The target was a DUF72 domain-containing protein, and the sequence used may cover just one domain of it.

Target sequence: RYAARLGSVEINTSFYRPHLPTTYARWACSVPTYFRFAVKLPRTITHELRLEGCEDALDAFLGQCQHLGDRLGCLLVQLPPSLAHDASRDRCFFEYLRQRHAGHVAVEPRHASWQAAQSMLMDLCI

Starting nanobody: DVQLVESGGGLVQPGGSLRLSCAASGDTSSIIRMGWYRQAPGKQRELVATILRSGSPRYADSVKGRFTISRDNAKNTVYLQMNSLRPEDTAVYYCNAAAPRDYGPGEQYWGQGTLVTVSS

Structure prediction before any mutation:
Amino acid sequence: RYAARLGSVEINTSFYRPHLPTTYARWACSVPTYFRFAVKLPRTITHELRLEGCEDALDAFLGQCQHLGDRLGCLLVQLPPSLAHDASRDRCFFEYLRQRHAGHVAVEPRHASWQAAQSMLMDLCI
Amino acid sequence: DVQLVESGGGLVQPGGSLRLSCAASGDTSSIIRMGWYRQAPGKQRELVATILRSGSPRYADSVKGRFTISRDNAKNTVYLQMNSLRPEDTAVYYCNAAAPRDYGPGEQYWGQGTLVTVSS
């Protein structure tokens, strides 16, 4: 998704299926040290569970993609167009994530109600 | 650059209480999470409690119900109230802060540690 001239690439397959930690480690080793991956959160979290009750899935995902090490550029949270912002649900999800991940997180909301989430996302440095 | 200064450690009898403080200074606007880790002799450093800027806490199972983490955002200070202390809580307690950086899992900062000894 990003242009390769910036030394970055988006991993989209993580949206559709989990990858082994060793797969992520192999991808990290296959690129120069300055290269960064954006990793999309699994469809299970964003589209099926819709940010609710997804602690186990999120823990598993983070345990997998952390093997990118310093090549992890950001986590991409792409939301379905039908998912409206819910203040308590969404704060709970992103607080859980921030307790476990201090790196960059990018959110791509696709429902207009997410304009109301801006202060919450800024509080969590997202 | 962030600097962390702990205080409040000491010797206490089993069943007693202590309160630890950690003040952050320097470039504190980027800090998203602060907390406490501990390291007992012969063991690896382990999480005790963390708290987000919003006030949302996380605790290790071994301390839930006995320890309380809190923060004063105006002072960039976190506190750990330790109640019902046990000999196995004896450790050096380290303040930790986490912040994003351009790449990777983020940046972490550590204090020098404060010793807590629980002994009769």

The site combined a helical patch on the target (Glu95, Arg98, Gln99 and Arg100) with Arg36 on a strand and loops around Asp70, Ala102 and Cys125. The nanobody's CDR1 and CDR2 mainly faced the helix, while CDR3 ran along the loops. All structures and binding changes described here came from computation, with none measured in the lab. Each variant was made from the running best, initially the starting nanobody, and compared with it.

## Variant 1: L52F

Leu52 in CDR2 rested against target Glu95, Arg98 and Gln99. Replacing it with phenylalanine was predicted to diminish binding. The ring traded target Gln99 for Leu124, and binder Ser56 and Arg58 also lost contacts with Gln99, although other residues gained some. The larger side chain probably disturbed how CDR2 sat on the helix.

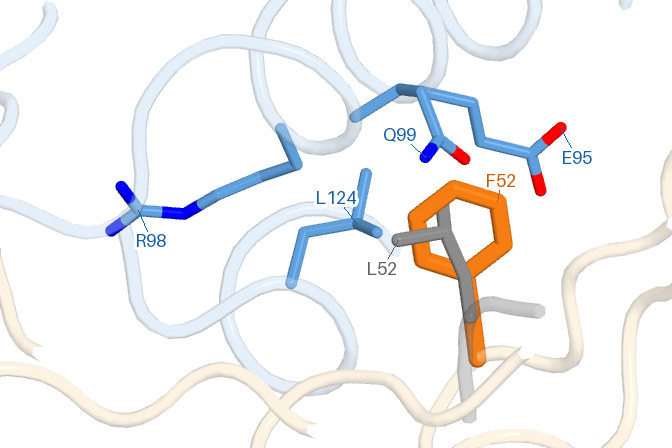
L52F is shown with the old side chain in gray, the new one in orange, and target Glu95, Arg98, Gln99 and Leu124 in blue. Only one of the repeated predictions is pictured each time, with dashes for its possible hydrogen bonds; a bond that most other predictions lack is treated as absent in the text.

## Variant 2: R58G

This substitution removed a CDR2 arginine that lay against target Gln99 and Arg100, with two positive charges close together. The variant underperformed in silico. Glycine only grazed Gln99, and binder Thr50 lost its hydrogen bond to that residue. The arginine's packing was apparently worth more than any relief from charge repulsion.

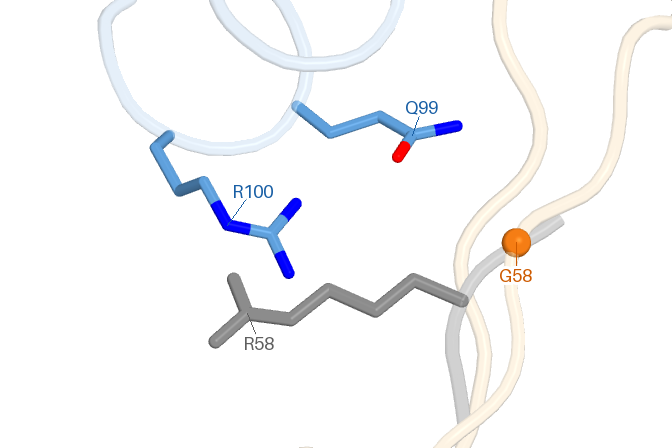
R58G is shown beside target Gln99 and Arg100.

## Variant 3: G104L

Gly104 in CDR3 shared a main-chain hydrogen bond with target Leu72. With leucine there, predicted binding fell. The bond disappeared, and the new side chain made only glancing contact with target Arg36 and Gly73. Glycine's small size and backbone freedom likely allowed the two chains to approach closely.

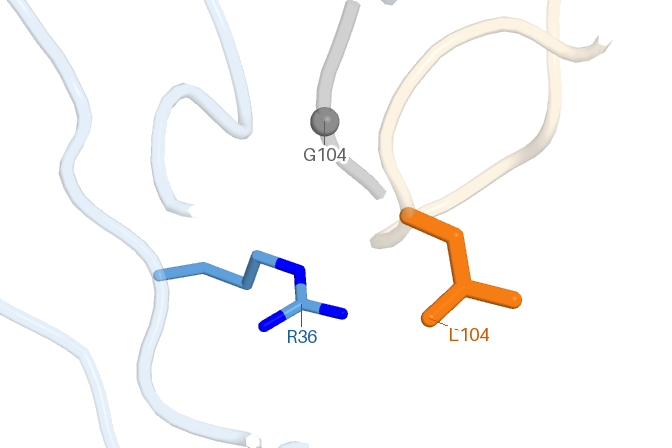
G104L appears near target Arg36, with the old binder laid onto the new pose.

## Variant 4: Y103F

Here the hydroxyl was removed from CDR3 Tyr103, which leaned on target Arg36. Predicted binding was essentially unchanged, and tyrosine stayed. Phenylalanine kept that contact and also met target Asp70, suggesting that the ring did most of the work.

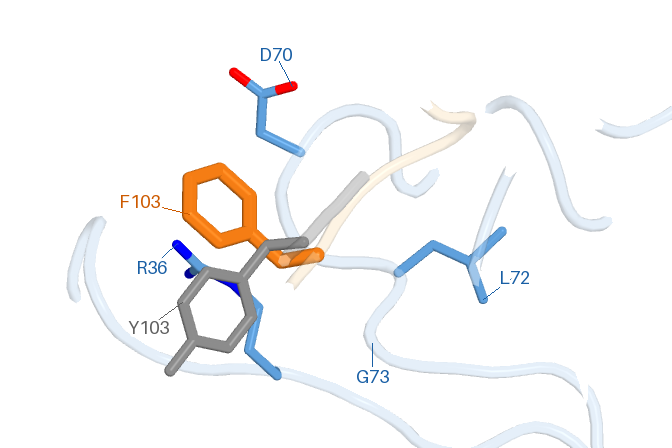
Y103F is shown with target Arg36, Asp70, Leu72 and Gly73.

## Variant 5: S56N

Ser56 in CDR2 touched and hydrogen-bonded to target Glu95, while its backbone bonded to Gln99. The asparagine variant outperformed in silico and became the running best. It retained those contacts and added a side-chain hydrogen bond to Gln99. The longer amide probably bridged the two helix residues well enough to outweigh a lost bond between the backbone of binder Arg101 and target His104.

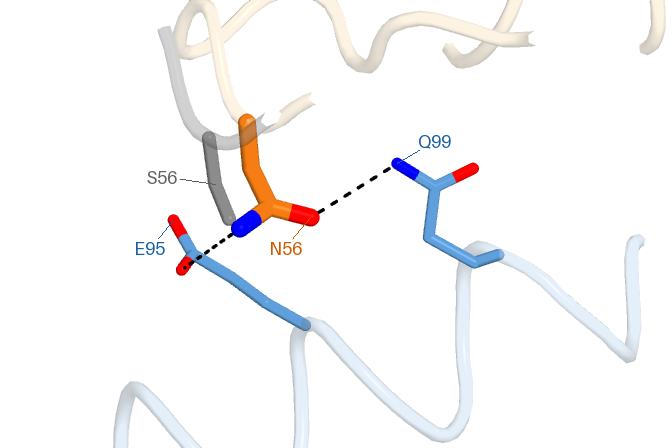
S56N is shown facing target Glu95 and Gln99.

## Variant 6: I32L/T50R/I51Y/P100F

Before these substitutions, binder Ile32 contacted target Arg98, Ala102 and Cys125, and binder Pro100 also met Cys125. In CDR2, Thr50 hydrogen-bonded to target Gln99, which Ile51 only brushed. The combination was predicted to diminish binding.

Leu32 kept the same partners, Phe100 added target Gly103 and His104, and Tyr51 made no lasting contact. Arg50 bonded to Gln99 but sat near target Arg100, while binder Arg33, Ser54 and Asn56 each lost a hydrogen bond. Crowding and repulsion at the helix were plausible causes, though no single substitution could be blamed.

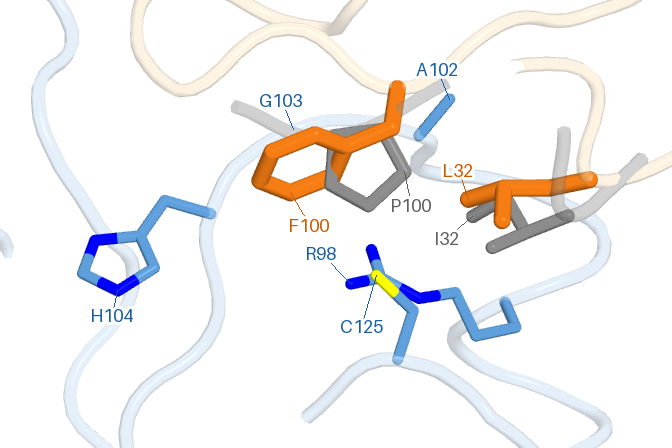
I32L and P100F are shown with target Arg98, Ala102, Gly103, His104 and Cys125.

## Variant 7: I51V

Ile51 in CDR2 had only marginal contact with target Gln99. Shortening it to valine made no appreciable difference in silico, so isoleucine remained. Valine was just as peripheral, which likely explained the tolerance, although the backbone of binder Arg101 regained its bond to target His104.

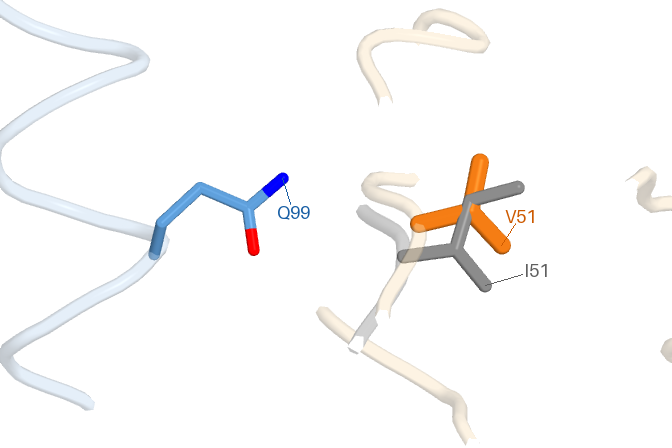
I51V is shown near target Gln99.

## Variant 8: G106R

Gly106 in CDR3 skimmed target Ala102 and Gly103. Arginine at this position underperformed in silico. It found no stable partner, and binder Tyr103 lost its contact with target Arg36. The substitution may have altered the loop's shape while offering nothing in return.

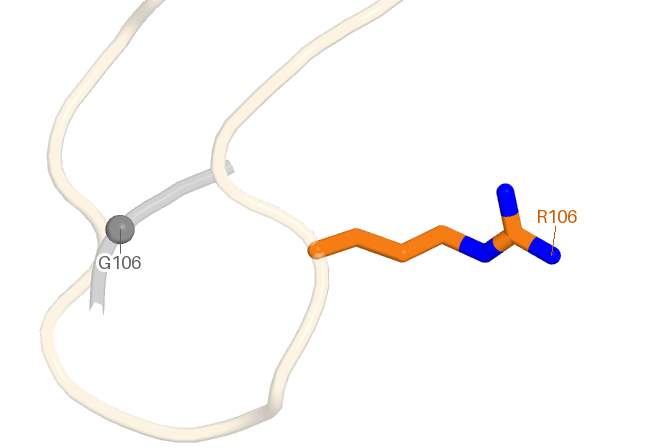
G106R is shown with the old binder laid onto the new pose and no target residue near enough to draw.

## Variant 9: L52Y

Tyrosine replaced the CDR2 leucine seated among target Glu95, Arg98 and Gln99. This was predicted to diminish binding sharply. The complex could not be modelled with confidence, so no new contacts could be read. Taken with L52F, the result suggested that an aromatic ring fitted poorly here, with the hydroxyl perhaps adding further strain.

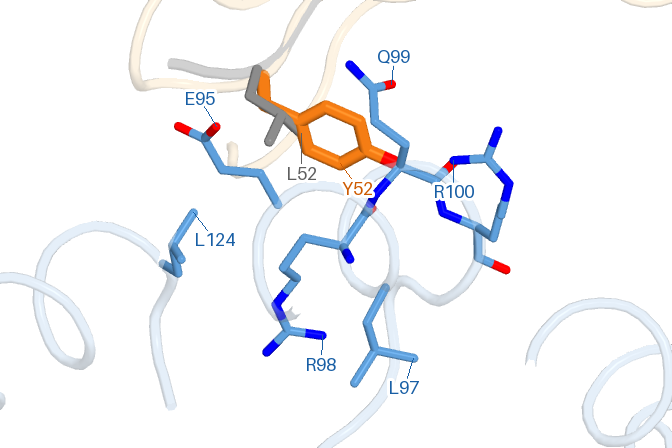
L52Y is laid onto the earlier design's pose, among target residues including Glu95, Arg98, Gln99 and Leu124.

## Variant 10: P100F

CDR3 Pro100, which rested on target Cys125, was now changed to phenylalanine alone. The substitution was predicted to boost binding and joined S56N in the running best. Phe100 kept Cys125 and reached target Gly103 and His104, probably covering loop surface that proline was too small to span. The trouble in variant 6 therefore seemed to lie in its other substitutions or their combination.

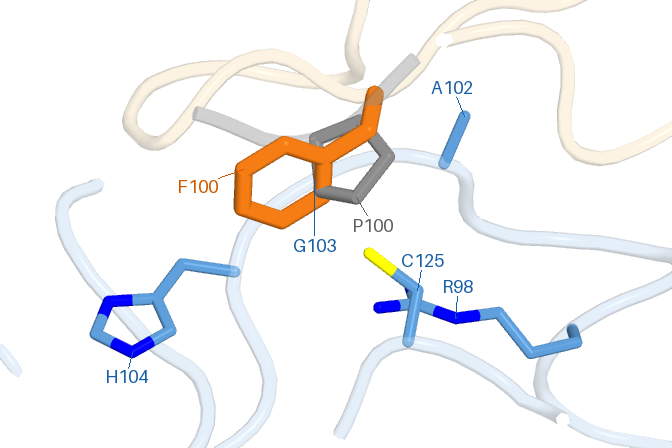
P100F is shown against target Arg98, Ala102, Gly103, His104 and Cys125.

## Variant 11: R33N/R101F/G104D/P105Q

CDR1 Arg33 hydrogen-bonded to the target backbone at Arg98 and Gln99, and CDR3 Arg101 formed a salt bridge with target Asp70. Binder Gly104 made a main-chain bond to target Leu72, as binder Pro105 did to target Ala102 and Gly103. The variant replacing all four underperformed severely in silico and gave no reliable binding geometry. Disrupting so many polar anchors at once was a likely cause, but their separate costs were unknown.

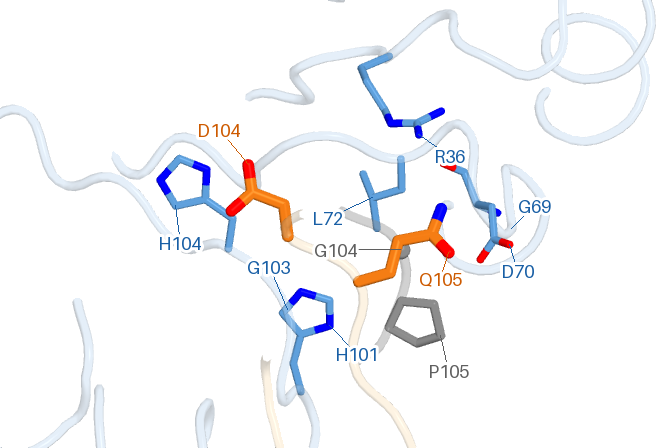
G104D and P105Q are laid onto the earlier design's pose, near target residues including Arg36, Asp70, Leu72 and Gly103.

## Variant 12: I51N/F100S/Y103E/G104H

Binder Ile51 hardly reached target Gln99, but the three CDR3 residues were well engaged: Phe100 with target Gly103, His104 and Cys125, Tyr103 with target Arg36 and Asp70, and Gly104 with target Leu72. Predicted binding dropped steeply, and the nanobody's placement became uncertain. Losing two aromatic rings along with the glycine plausibly undid much of CDR3's fit.

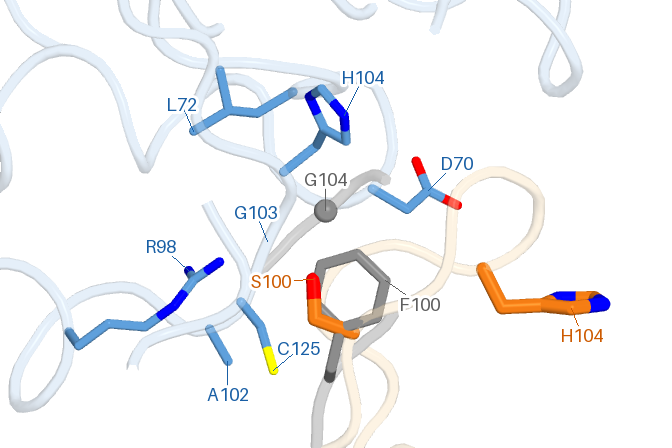
F100S and G104H are shown with target residues including Asp70, Leu72, Gly103, His104 and Cys125.

## Variant 13: A99V

Ala99 in CDR3 lay at the edge of contact with target Ala102. Valine performed about equally in silico and was not carried forward here. Its contact was just as faint, so the added bulk apparently found little to engage.

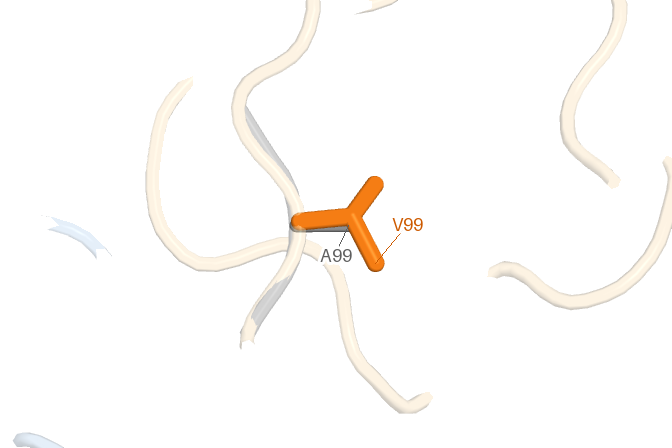
A99V is shown with no target residue close enough to draw.

## Variant 14: T50R/I51V/R58K/R101T

In CDR2, Thr50 bonded to target Gln99, Ile51 grazed it, and Arg58 lay against both it and target Arg100. CDR3 Arg101 paired with target Asp70. Together, these substitutions were predicted to diminish binding greatly, and no trustworthy complex emerged. Since I51V alone had been neutral, likelier causes included the removed salt bridge and a bulky positive charge at binder position 50.

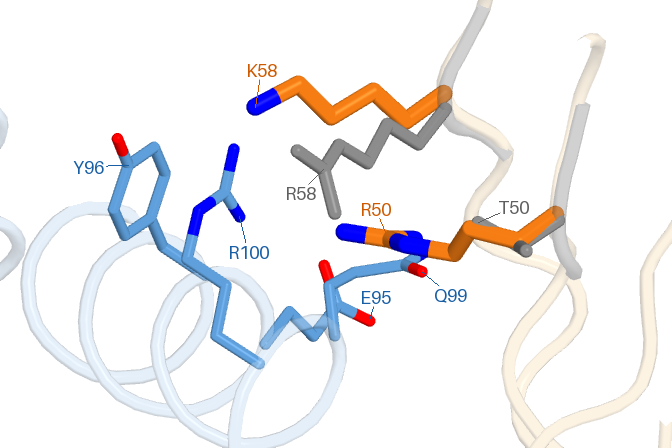
R58K and T50R are laid onto the earlier design's pose beside target Glu95, Tyr96, Gln99 and Arg100.

## Variant 15: I32A/R33Y/A98P/P105L

In CDR1, Ile32 contacted target Arg98, Ala102 and Cys125, and Arg33 bonded to the helix backbone. In CDR3, Ala98 brushed target Ala102, while Pro105 made main-chain bonds to it and target Gly103. This variant underperformed in silico.

The nanobody shifted position. Ala32 retained only Arg98, Tyr33 met target Glu95, Arg98 and Leu124, Pro98 met target Arg98 and Gln99, and Leu105 moved to target Gln66 and Gly69. These new contacts apparently failed to compensate for the original arrangement.

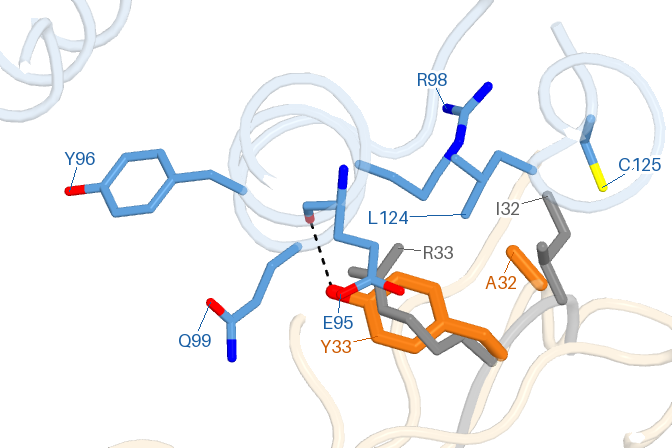
R33Y and I32A appear near target Glu95, Arg98, Gln99, Leu124 and Cys125, with the old binder laid onto the new pose.

## Variant 16: A98T

Threonine replaced CDR3 Ala98, which scarcely touched target Ala102. The predicted loss of binding was large. Thr98 remained marginal, while binder Phe100 lost target Cys125 and binder Pro105 lost its bond to target Gly103. The contacts did not fully explain so large an effect, though a branched side chain may have distorted the base of CDR3.

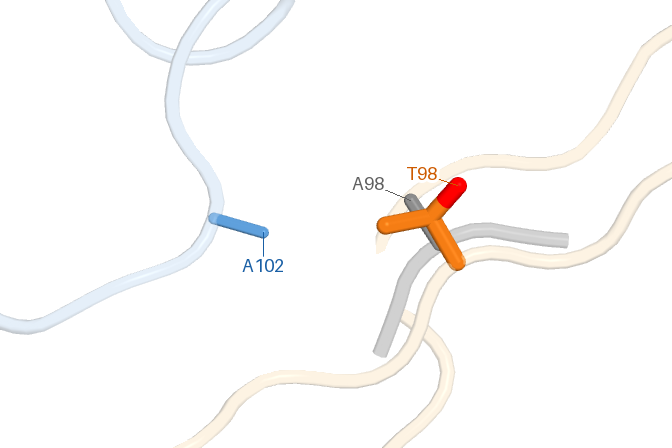
A98T is shown next to target Ala102.

## Variant 17: I32L/S54T/A99V/E107I

CDR1 Ile32 sat against target Arg98, Ala102 and Cys125, and CDR2 Ser54 hydrogen-bonded to target Glu95. In CDR3, Ala99 grazed target Ala102 and Glu107 had no consistent partner. The set was predicted to boost binding, and all four substitutions entered the running best.

Thr54 kept the Glu95 bond and added packing against target Asp123 and Leu124, while contacts at the other three positions were unchanged. Binder Arg33 and Pro105 each lost a bond to the target backbone. Threonine's extra methyl group offered the most visible explanation, but S54T was never tested alone.

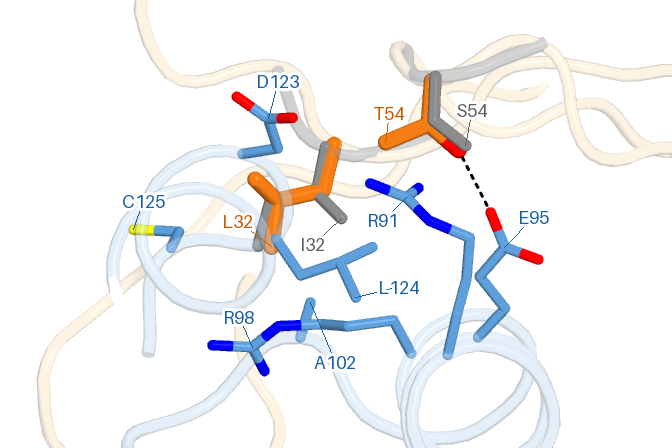
I32L and S54T are shown with target residues including Glu95, Arg98, Ala102, Asp123, Leu124 and Cys125.

## Variant 18: L52S

Binder Leu52, still nestled against target Glu95, Arg98 and Gln99, was changed to serine. The variant underperformed by a wide margin in silico. Serine hydrogen-bonded to Glu95 but gave up the packing, and binder Thr54, Asn56 and Arg58 each lost a contact too. Leucine probably filled a space that helped seat the rest of CDR2.

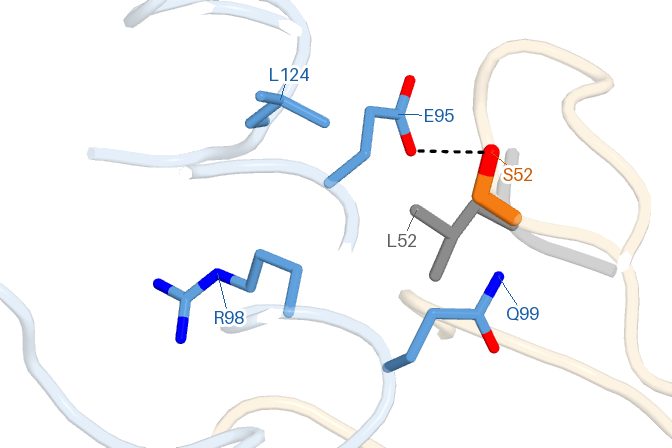
L52S is shown with target Glu95, Arg98, Gln99 and Leu124.

## The overall best and what the predictions favored

The overall best was variant 17, which carried I32L/S54T/S56N/A99V/P100F/E107I relative to the start. It far outperformed the starting nanobody in silico, with a confidently modelled interface.

Final sequence: DVQLVESGGGLVQPGGSLRLSCAASGDTSSILRMGWYRQAPGKQRELVATILRTGNPRYADSVKGRFTISRDNAKNTVYLQMNSLRPEDTAVYYCNAAVFRDYGPGIQYWGQGTLVTVSS

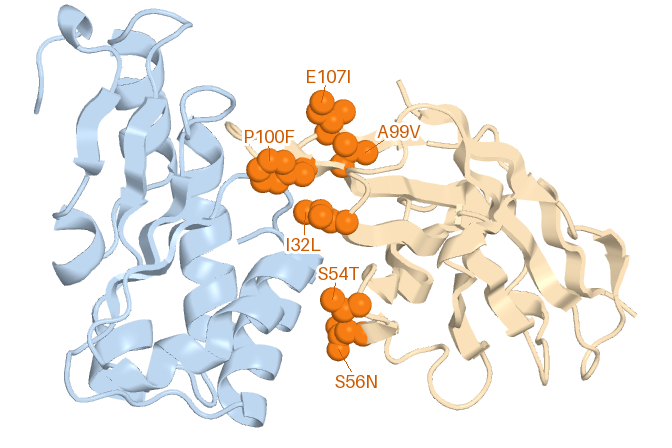
The whole final complex is shown with the target in pale blue, the binder in pale orange, and side chains that differ from the start as orange spheres.

At the target helix, the predictions favored a medium-sized aliphatic side chain at binder position 52, where leucine beat phenylalanine, tyrosine and serine. Around it, binder Arg33, Thr50, Thr54 and Asn56 supplied hydrogen bonds to target Glu95 or Gln99, with asparagine reaching both. Binder Leu32 and the long side chain of Arg58 added packing.

At the target loops, they favored phenylalanine at binder position 100, alanine at 98, and glycine at 104 and 106, with either tyrosine or phenylalanine at 103. The best design also kept binder Arg101 paired with target Asp70, and binder Pro105 bonded to the target backbone. Binder positions 51 and 99 tolerated valine.

The predictions argued against aromatic or small polar residues at binder position 52, removing the side chain at 58, and adding bulk at 98, 104 or 106. Arginine at 50 and replacement of Arg33 or Arg101 also looked unfavorable, although that evidence came only from combined substitutions.